# Mutations in a minibinder against a NadR/Ttd14 AAA domain-containing protein

The target was a NadR/Ttd14 AAA domain-containing protein from Bacteroidota.

Target sequence: MFKVVVTGPESTGKTEICKFLAASFETVFIPEYARQYIVSLNRPYTFEDVESIARMQVEQLRQYRDVKLPILFLDTYLIITKVWFREVYGLIPDWIDQCLADAGIDLFLLCYYDIEWIPDPIRENPGPRRAFLYESYLKEIKALGRPCEVIRGSGTERFDNAKRVVGKHFTYGSHKP

Starting binder sequence: RIFFFWVSNPESPYDYMVEVTYKDGKIYVKLMKIDKTTNKPVSEWEEVDEDDASDDKKKAYDLAKRILERQ

A model of the two together, with the target as the first chain:
């Protein structure tokens, strides 16, 4: 099964790209649990909550270990969560890197922060934090040694670019076990 | 065993989040209706039987069943 993680800074269209790609390749995607988890809390989140999110991401992917879909999309995986641990707590659980390595992700799509730029921000650039997060994610993906494609553009061009780069790495019936 | 996935259907006014539980040789499917614009839930989790499924629910149920049949 070919595994594609869609990742990037907040509000870069990760979920919309996942929806488009899953429909285009006649498959499903694993949704981002961190958003649902945090929204459901009636209290500030803790280190243990972020650890629970990370373990949930690992477990959800493990449920697909024997599923014979040709391709599966994930709305985020441990890259964002790893950077989250480092930035908020200065501490990354020991098991994160091994789980990233064991996941066997075939392709990362890294969404660029150009789409929030387009709707309306004539004001100062919110970009210093988002640019920092983007570079942090890129660095972590490169350190993992897996293929990474950057997704740029707006509107239908952005979706078409995402579909094109996935099609460059994945072909039906030629996927190795 | 518990699966979570998102089903997107361009022909539907809604998307669905799907929970599939496999327990004791039985499958249990729950659906949550999602607003396609906000990506937020607009229903509770609803159990769905094969015979109770209609239109959009049937598509999501059939996909869940297809994923499990390859075990």
């Amino acid at each position: 099964m070919f595994k594609v993680v869609v990742t990037g800074p907040e509000s870069t269209g990760k979920t919309e790209i996942c929806k488009f790609l899953a429909a285009s390749f006649e498959t499903v995607f694993i949704p981002e649990y961190a958003r649902q988890y945090i929204v459901s809390l009636n209290r500030p989140y803790t280190f243990e909550d972020v650890e629970s999110i990370a373990r949930m991401q690992v477990e959800q992917l493990r449920q697909y270990r024997d599923v014979k879909l040709p391709i599966l999309f994930l709305d985020t995986y441990l890259i964002i969560t790893k950077v989250w641990f480092r930035e908020v707590y200065g501490l990354i659980p020991d098991w994160i890197d091994q789980c990233l390595a064991d996941a066997g992700i075939d392709l990362f799509l890294l969404c660029y922060y150009d789409i929030e730029w387009i709707p309306d921000p004539i004001r100062e650039n919110p970009g210093p934090r988002r640019a920092f997060l983007y570079e942090s994610y890129l660095k972590e993906i490169k350190a993992l040694g897996r293929p990474c494609e950057v997704i740029r553009g707006s509107g239908t061009e952005r979706f078409d670019n995402a579909k094109r780069v996935v099609g460059k790495h994945f072909t039906y019936g030629s996927h190795k076990p | 065993r518990i699966f979570f996935f998102w089903v997107s259907n361009p022909e539907s006014p809604y998307d669905y989040m799907v929970e599939v539980t496999y327990k004791d040789g039985k499958i249990y499917v729950k659906l949550m209706k999602i607003d396609k614009t906000t990506n937020k839930p607009v229903s509770e989790w609803e159990e769905v039987d094969e015979d109770d499924a209609s239109d959009d629910k049937k598509k999501a149920y059939d996909l869940a069943k297809r994923i499990l049949e390859r075990q």

All structures and binding effects described here were computed, not measured.

## p.Asp15Glu/p.Lys36Ile

Predicted binding after p.Asp15Glu/p.Lys36Ile was far weaker. In the starting design, binder Asp15 on strand 2 formed a salt bridge with target Lys19, and the backbone of loop residue Lys36 hydrogen-bonded to the same lysine. The mutant had no reliable bound model. Glutamate retains the charge, so altered geometry around Lys19 may have been responsible.

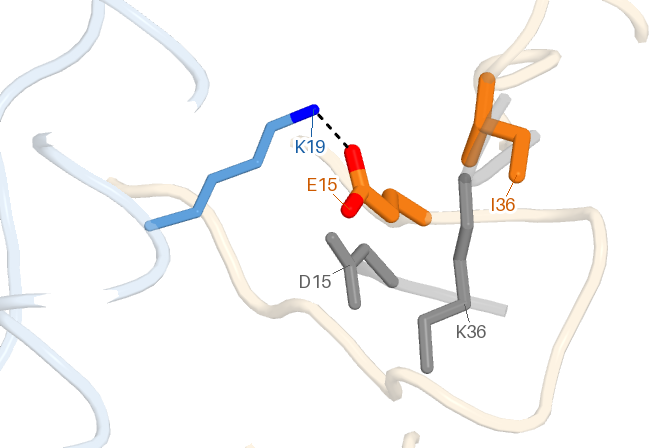
The p.Asp15Glu/p.Lys36Ile sites with target Lys19, showing old side chains in gray, new ones in orange and the target in blue. These views use one predicted model apiece and draw its polar contacts as dashes; the description keeps to bonds found in a majority of the models.

## p.Phe3Leu

The p.Phe3Leu mutant was predicted to bind better and became the parent sequence. Like phenylalanine, leucine on strand 1 packed against target Gln63, Tyr64 and Val67. Binder Ile2 gained a backbone hydrogen bond to target Gln63, while binder Phe4 exchanged its contacts with target Gln60 for packing on Pro31. The smaller side chain may have let the strand settle more favorably.

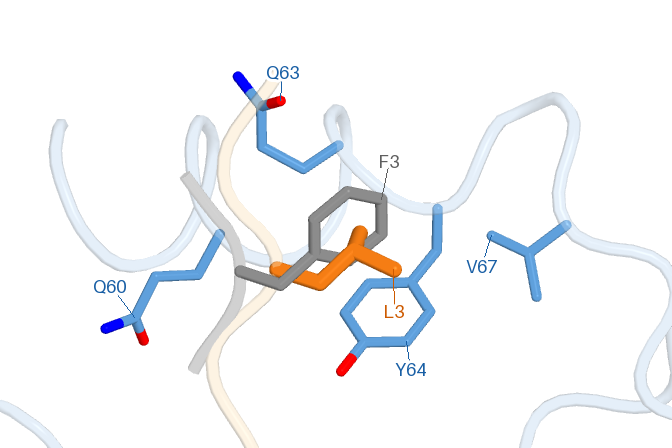
The p.Phe3Leu site with target Gln60, Gln63, Tyr64 and Val67.

## p.Val20Ile

With p.Val20Ile, modelled binding held steady, and the parent sequence was kept. Neither side chain at this strand 2 position made persistent contact with the target. Binder Arg1 lost both its salt bridge to target Asp66 and its proximity to the like-charged Arg65.

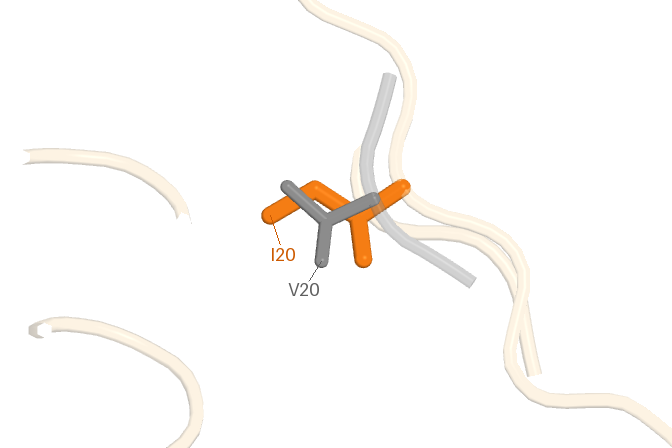
The p.Val20Ile site, with no target residue near enough to draw.

## p.Leu3Ala/p.Asp15His

The calculations indicated that p.Leu3Ala/p.Asp15His bound far worse, and no dependable complex emerged. Alanine would cover little of target Gln63, Tyr64 and Val67, and histidine lacks the negative charge that paired with target Lys19. Either loss could have contributed.

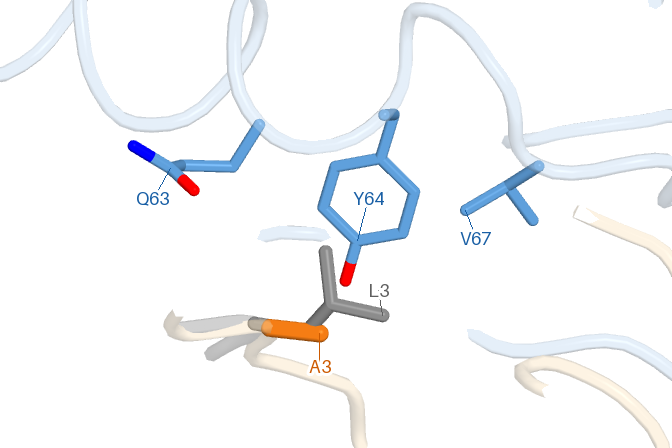
The p.Leu3Ala site laid onto the parent's pose, with target Gln63, Tyr64 and Val67.

## p.Leu3Met/p.Phe4Leu

Expected binding after p.Leu3Met/p.Phe4Leu was about the same, and the pair was not adopted. Binder Met3 preserved the packing on target Gln63, Tyr64 and Val67. Binder Leu4 still lay against target Pro31 and kept the backbone hydrogen bond to Tyr64, so an aromatic ring appeared dispensable there.

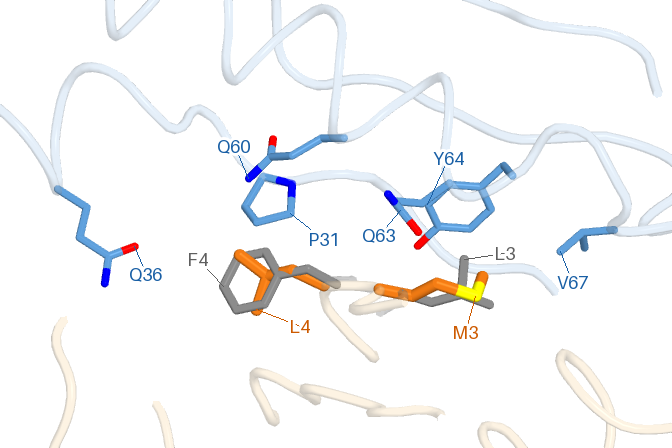
The p.Leu3Met/p.Phe4Leu sites with target Pro31, Gln60, Gln63, Tyr64 and Val67.

## p.Arg1Gln/p.Ile2Thr

The p.Arg1Gln/p.Ile2Thr mutant probably bound better, according to the model, and became the parent sequence. Both binder positions kept their hydrogen bonds to target Gln63. Neutral Gln1 gave up the salt bridge to target Asp66 but no longer placed a positive charge near Arg65. Relief of that repulsion may have helped, although the threonine's contribution was not isolated.

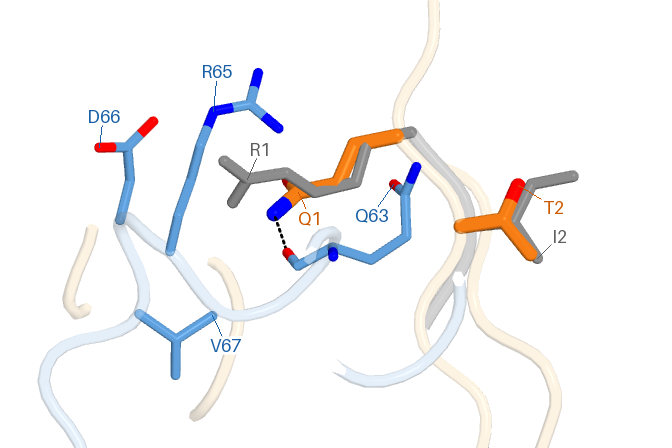
The p.Arg1Gln/p.Ile2Thr sites with target Gln63, Arg65, Asp66 and Val67.

## p.Trp6Glu

With p.Trp6Glu, computed binding deteriorated relative to the parent sequence. Binder Trp6 on strand 1 had packed against target Lys19, Phe29 and Pro31. Glutamate retained the latter two contacts and the backbone pairing with Phe29, but it neither packed on Lys19 nor formed a salt bridge with it. Binder Lys36 also lost its hydrogen bond to that lysine. The site appeared to prefer a broad ring to a complementary charge.

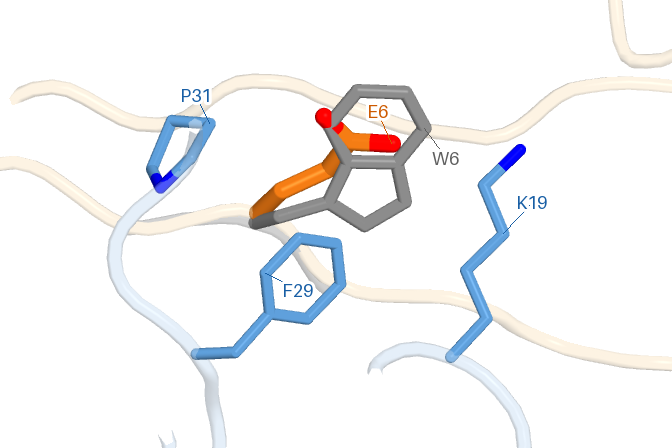
The p.Trp6Glu site with target Lys19, Phe29 and Pro31.

## p.Gln1Met/p.Leu3Glu

The prediction for p.Gln1Met/p.Leu3Glu was far poorer binding, and the mutant could not be placed with confidence. Methionine lacks the amide with which binder Gln1 could hydrogen-bond to the backbone of target Gln63. Glutamate would put a charge against target Tyr64 and Val67, where leucine had packed, which was plausibly costly.

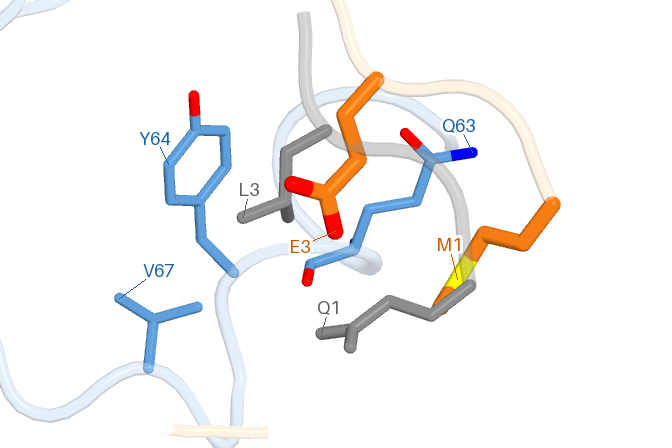
The p.Gln1Met/p.Leu3Glu sites with target Gln63, Tyr64 and Val67.

## p.Gln71Leu

Modelled binding after p.Gln71Leu was weaker. The binder's C-terminal glutamine had rested against target Asp66 and Val67, whereas leucine reached only Val67. Binder Ile67 in the helix also lost contact with target Leu69. A polar residue may have been better suited to this partly charged loop.

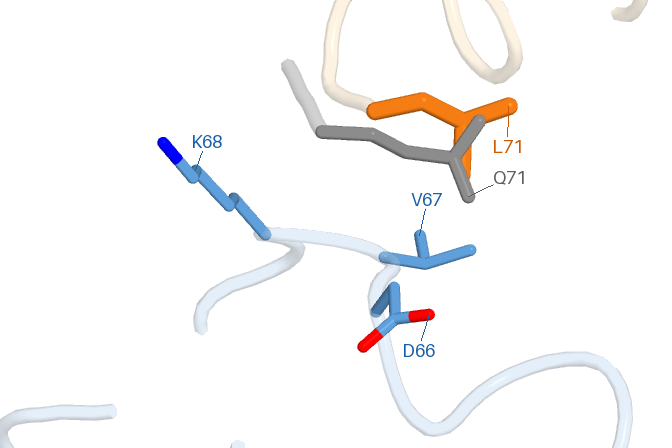
The p.Gln71Leu site with target Asp66, Val67 and Lys68.

## p.Leu3Tyr/p.Val7Leu

The p.Leu3Tyr/p.Val7Leu mutant was predicted to bind far worse. Binder Tyr3 packed on the same residues as leucine, while position 7 lost a marginal contact with target Val28. Hydrogen bonds from binder Gln1 to target Gln63 and from binder Lys36 to target Lys19 disappeared, as did binder Phe4's packing on target Pro31. The added bulk may have displaced strand 1, consistent with the earlier preference for leucine over phenylalanine.

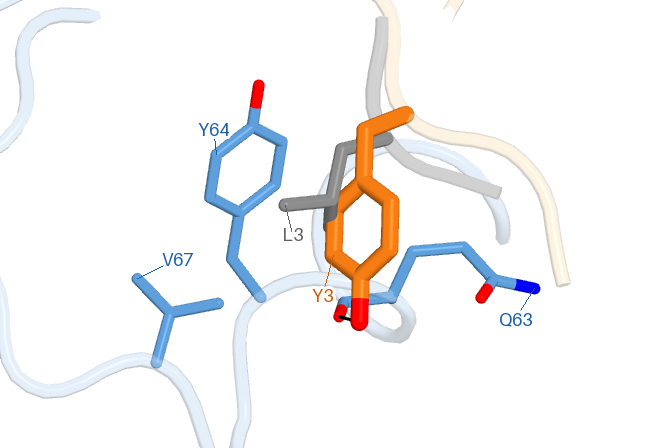
The p.Leu3Tyr site with target Gln63, Tyr64 and Val67.

## p.Trp6Arg/p.Asn39Phe

With p.Trp6Arg/p.Asn39Phe, predicted binding fell far below that of the parent sequence, and no credible pose was obtained. Arginine would replace the tryptophan ring with a positive charge beside target Lys19. Phenylalanine could not supply the hydrogen bonds that binder loop residue Asn39 made to target Glu16 and Lys19.

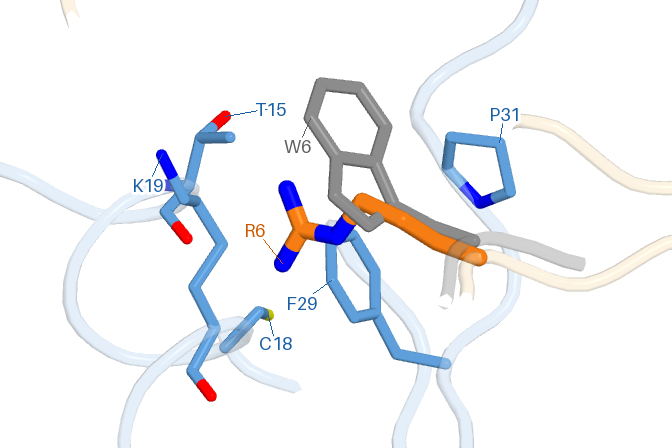
The p.Trp6Arg site laid onto the parent's pose, with target Lys19, Phe29 and Pro31.

## p.Val7Arg/p.Pro41Thr

The calculations indicated that p.Val7Arg/p.Pro41Thr bound far worse, leaving the pose uncertain. Binder Val7 and Pro41 had only grazed target Val28 and Gln36, respectively. These contacts did not explain so large a loss, and an effect on the binder's own fold was possible.

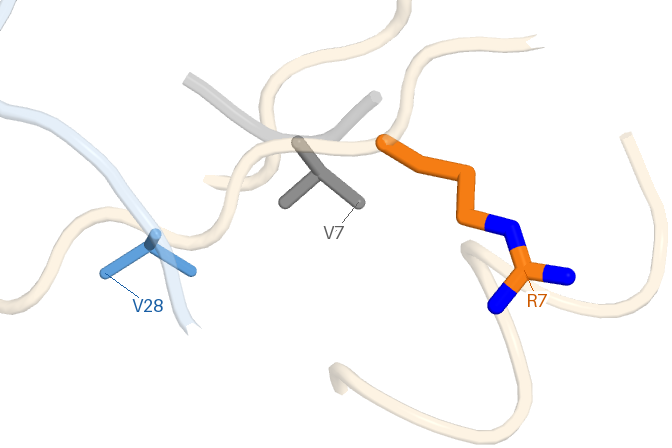
The p.Val7Arg site laid onto the parent's pose, with target Val28.

## p.Phe4Met

Computed binding after p.Phe4Met was essentially unchanged, and phenylalanine was retained. Methionine kept the packing on target Pro31 and the backbone hydrogen bond to Tyr64, but lost the contact with Gln60 seen in this parent sequence. The ring again appeared to add little.

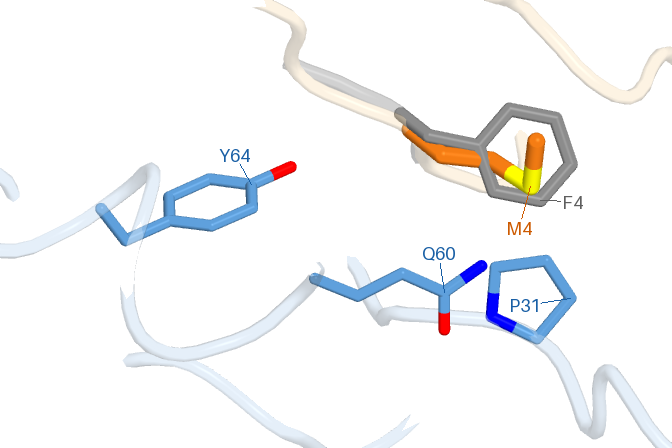
The p.Phe4Met site with target Pro31, Gln60 and Tyr64.

## p.Gln1Asp/p.Pro41Val

The p.Gln1Asp/p.Pro41Val mutant was expected to bind far worse. Binder Asp1 lost the hydrogen bond to the backbone of target Gln63, probably because aspartate is shorter and cannot donate from its side chain. Binder Val41 lost the faint contact with target Gln36. Both mutants that replaced Pro41 fared badly, but neither isolated it.

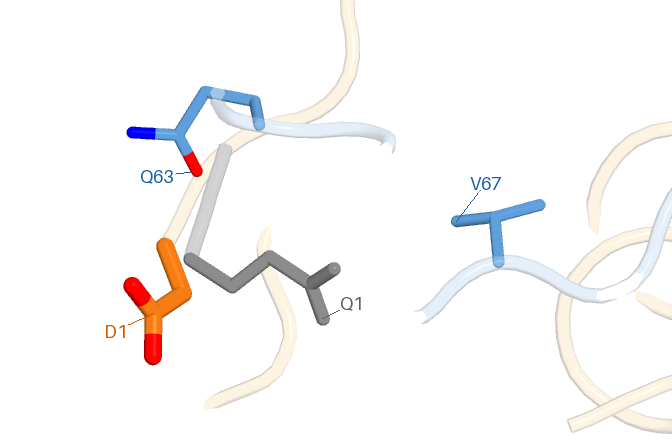
The p.Gln1Asp site with target Gln63 and Val67.

## p.Phe4Glu/p.Lys57Met

With p.Phe4Glu/p.Lys57Met, predicted binding improved, and this mutant became the parent sequence. Binder Glu4 traded packing on target Pro31 and Gln60 for a hydrogen bond to Tyr33, while keeping the backbone bond to Tyr64. Binder Ser8 gained packing and a hydrogen bond at target Lys19, and binder Pro10 met target Ala23. Some contacts were lost, including that of binder Leu3 with target Val67. Pairing a carboxylate with the tyrosine hydroxyl was a plausible benefit. Helix position 57 had no lasting target contact before or after, but an indirect contribution could not be excluded.

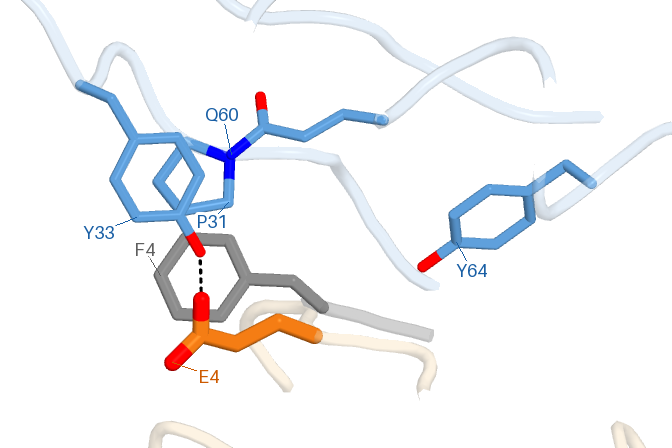
The p.Phe4Glu site with target Pro31, Tyr33, Gln60 and Tyr64.

## p.Asn39Tyr/p.Lys59Ala

The prediction for p.Asn39Tyr/p.Lys59Ala was far weaker binding. Binder Tyr39 packed on target Thr15 and Glu16 and still hydrogen-bonded to Glu16, but not to Lys19. Binder Trp6 and Ser8 also lost their contacts with that lysine, suggesting that the ring disturbed the arrangement around it. In the helix, Ala59 gave up only a slight contact with target Ala23.

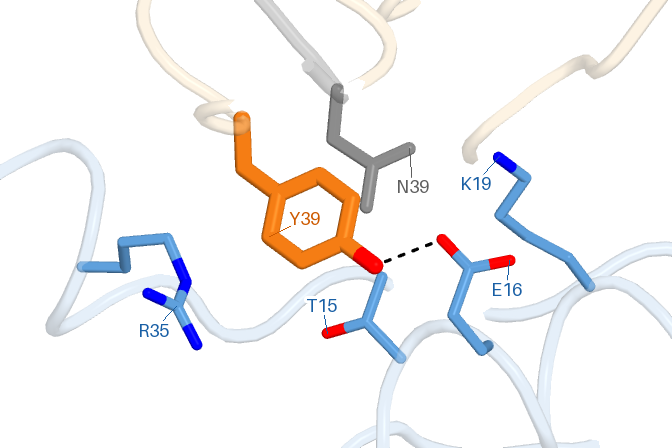
The p.Asn39Tyr site with target Thr15, Glu16, Lys19 and Arg35.

## p.Ser8Val

Modelled binding after p.Ser8Val was weaker. Valine in this binder loop still packed on target Lys19 but, lacking a hydroxyl, lost the hydrogen bond to its backbone. Binder Pro10 also lost contact with target Ala23. The small polar side chain probably helped seat the loop.

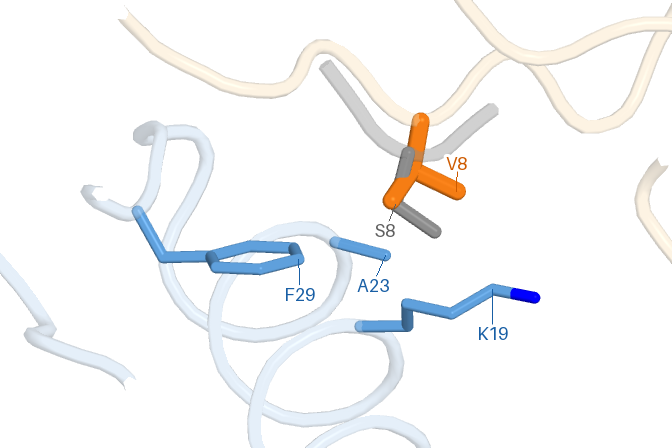
The p.Ser8Val site with target Lys19, Ala23 and Phe29.

## Final design and target preferences

The best design carried p.Arg1Gln/p.Ile2Thr/p.Phe3Leu/p.Phe4Glu/p.Lys57Met. It was predicted to bind far better than the starting design, and its interface was modelled with confidence.

Final binder sequence: QTLEFWVSNPESPYDYMVEVTYKDGKIYVKLMKIDKTTNKPVSEWEEVDEDDASDDMKKAYDLAKRILERQ

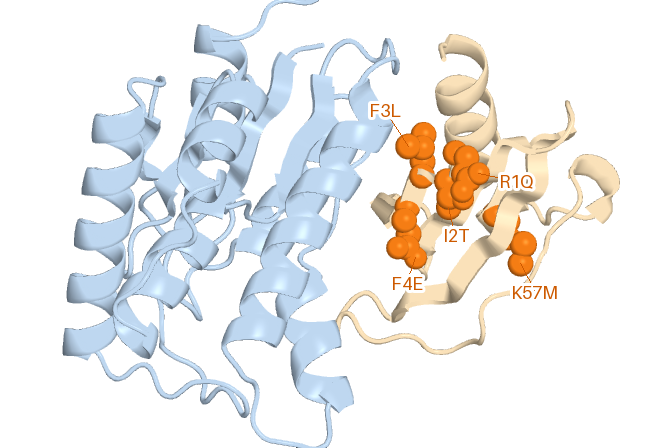
The final complex, with the target in pale blue, the binder in pale orange and side chains that differ from the start as orange spheres.

The predictions favored an interface built on binder strand 1. Position 3 suited a medium-sized nonpolar residue against target Gln63 and Tyr64. Position 4 tolerated leucine or methionine, but the best design used glutamate to reach target Tyr33. Position 6 favored tryptophan against target Lys19 and Phe29. At position 1, neutral glutamine was favored in combination with Thr2, and at position 71 glutamine outperformed leucine.

Target Lys19 was the other focus, engaged by binder Ser8, Asp15, Asn39 and the Lys36 backbone. The predictions favored keeping small polar side chains at positions 8, 15 and 39. Binder Phe5, Met17, Leu63, Ile67 and Arg70 supplied further packing on target Val28, Pro31 and Val67 to Leu69, but were never varied.

The predictions disfavored a charge at position 6 and valine at position 8. Tiny, charged or aromatic residues at position 3, aromatic residues at position 39 and replacement of Val7, Asp15 or Pro41 also accompanied poorer predicted binding, although most of that evidence came from double mutants.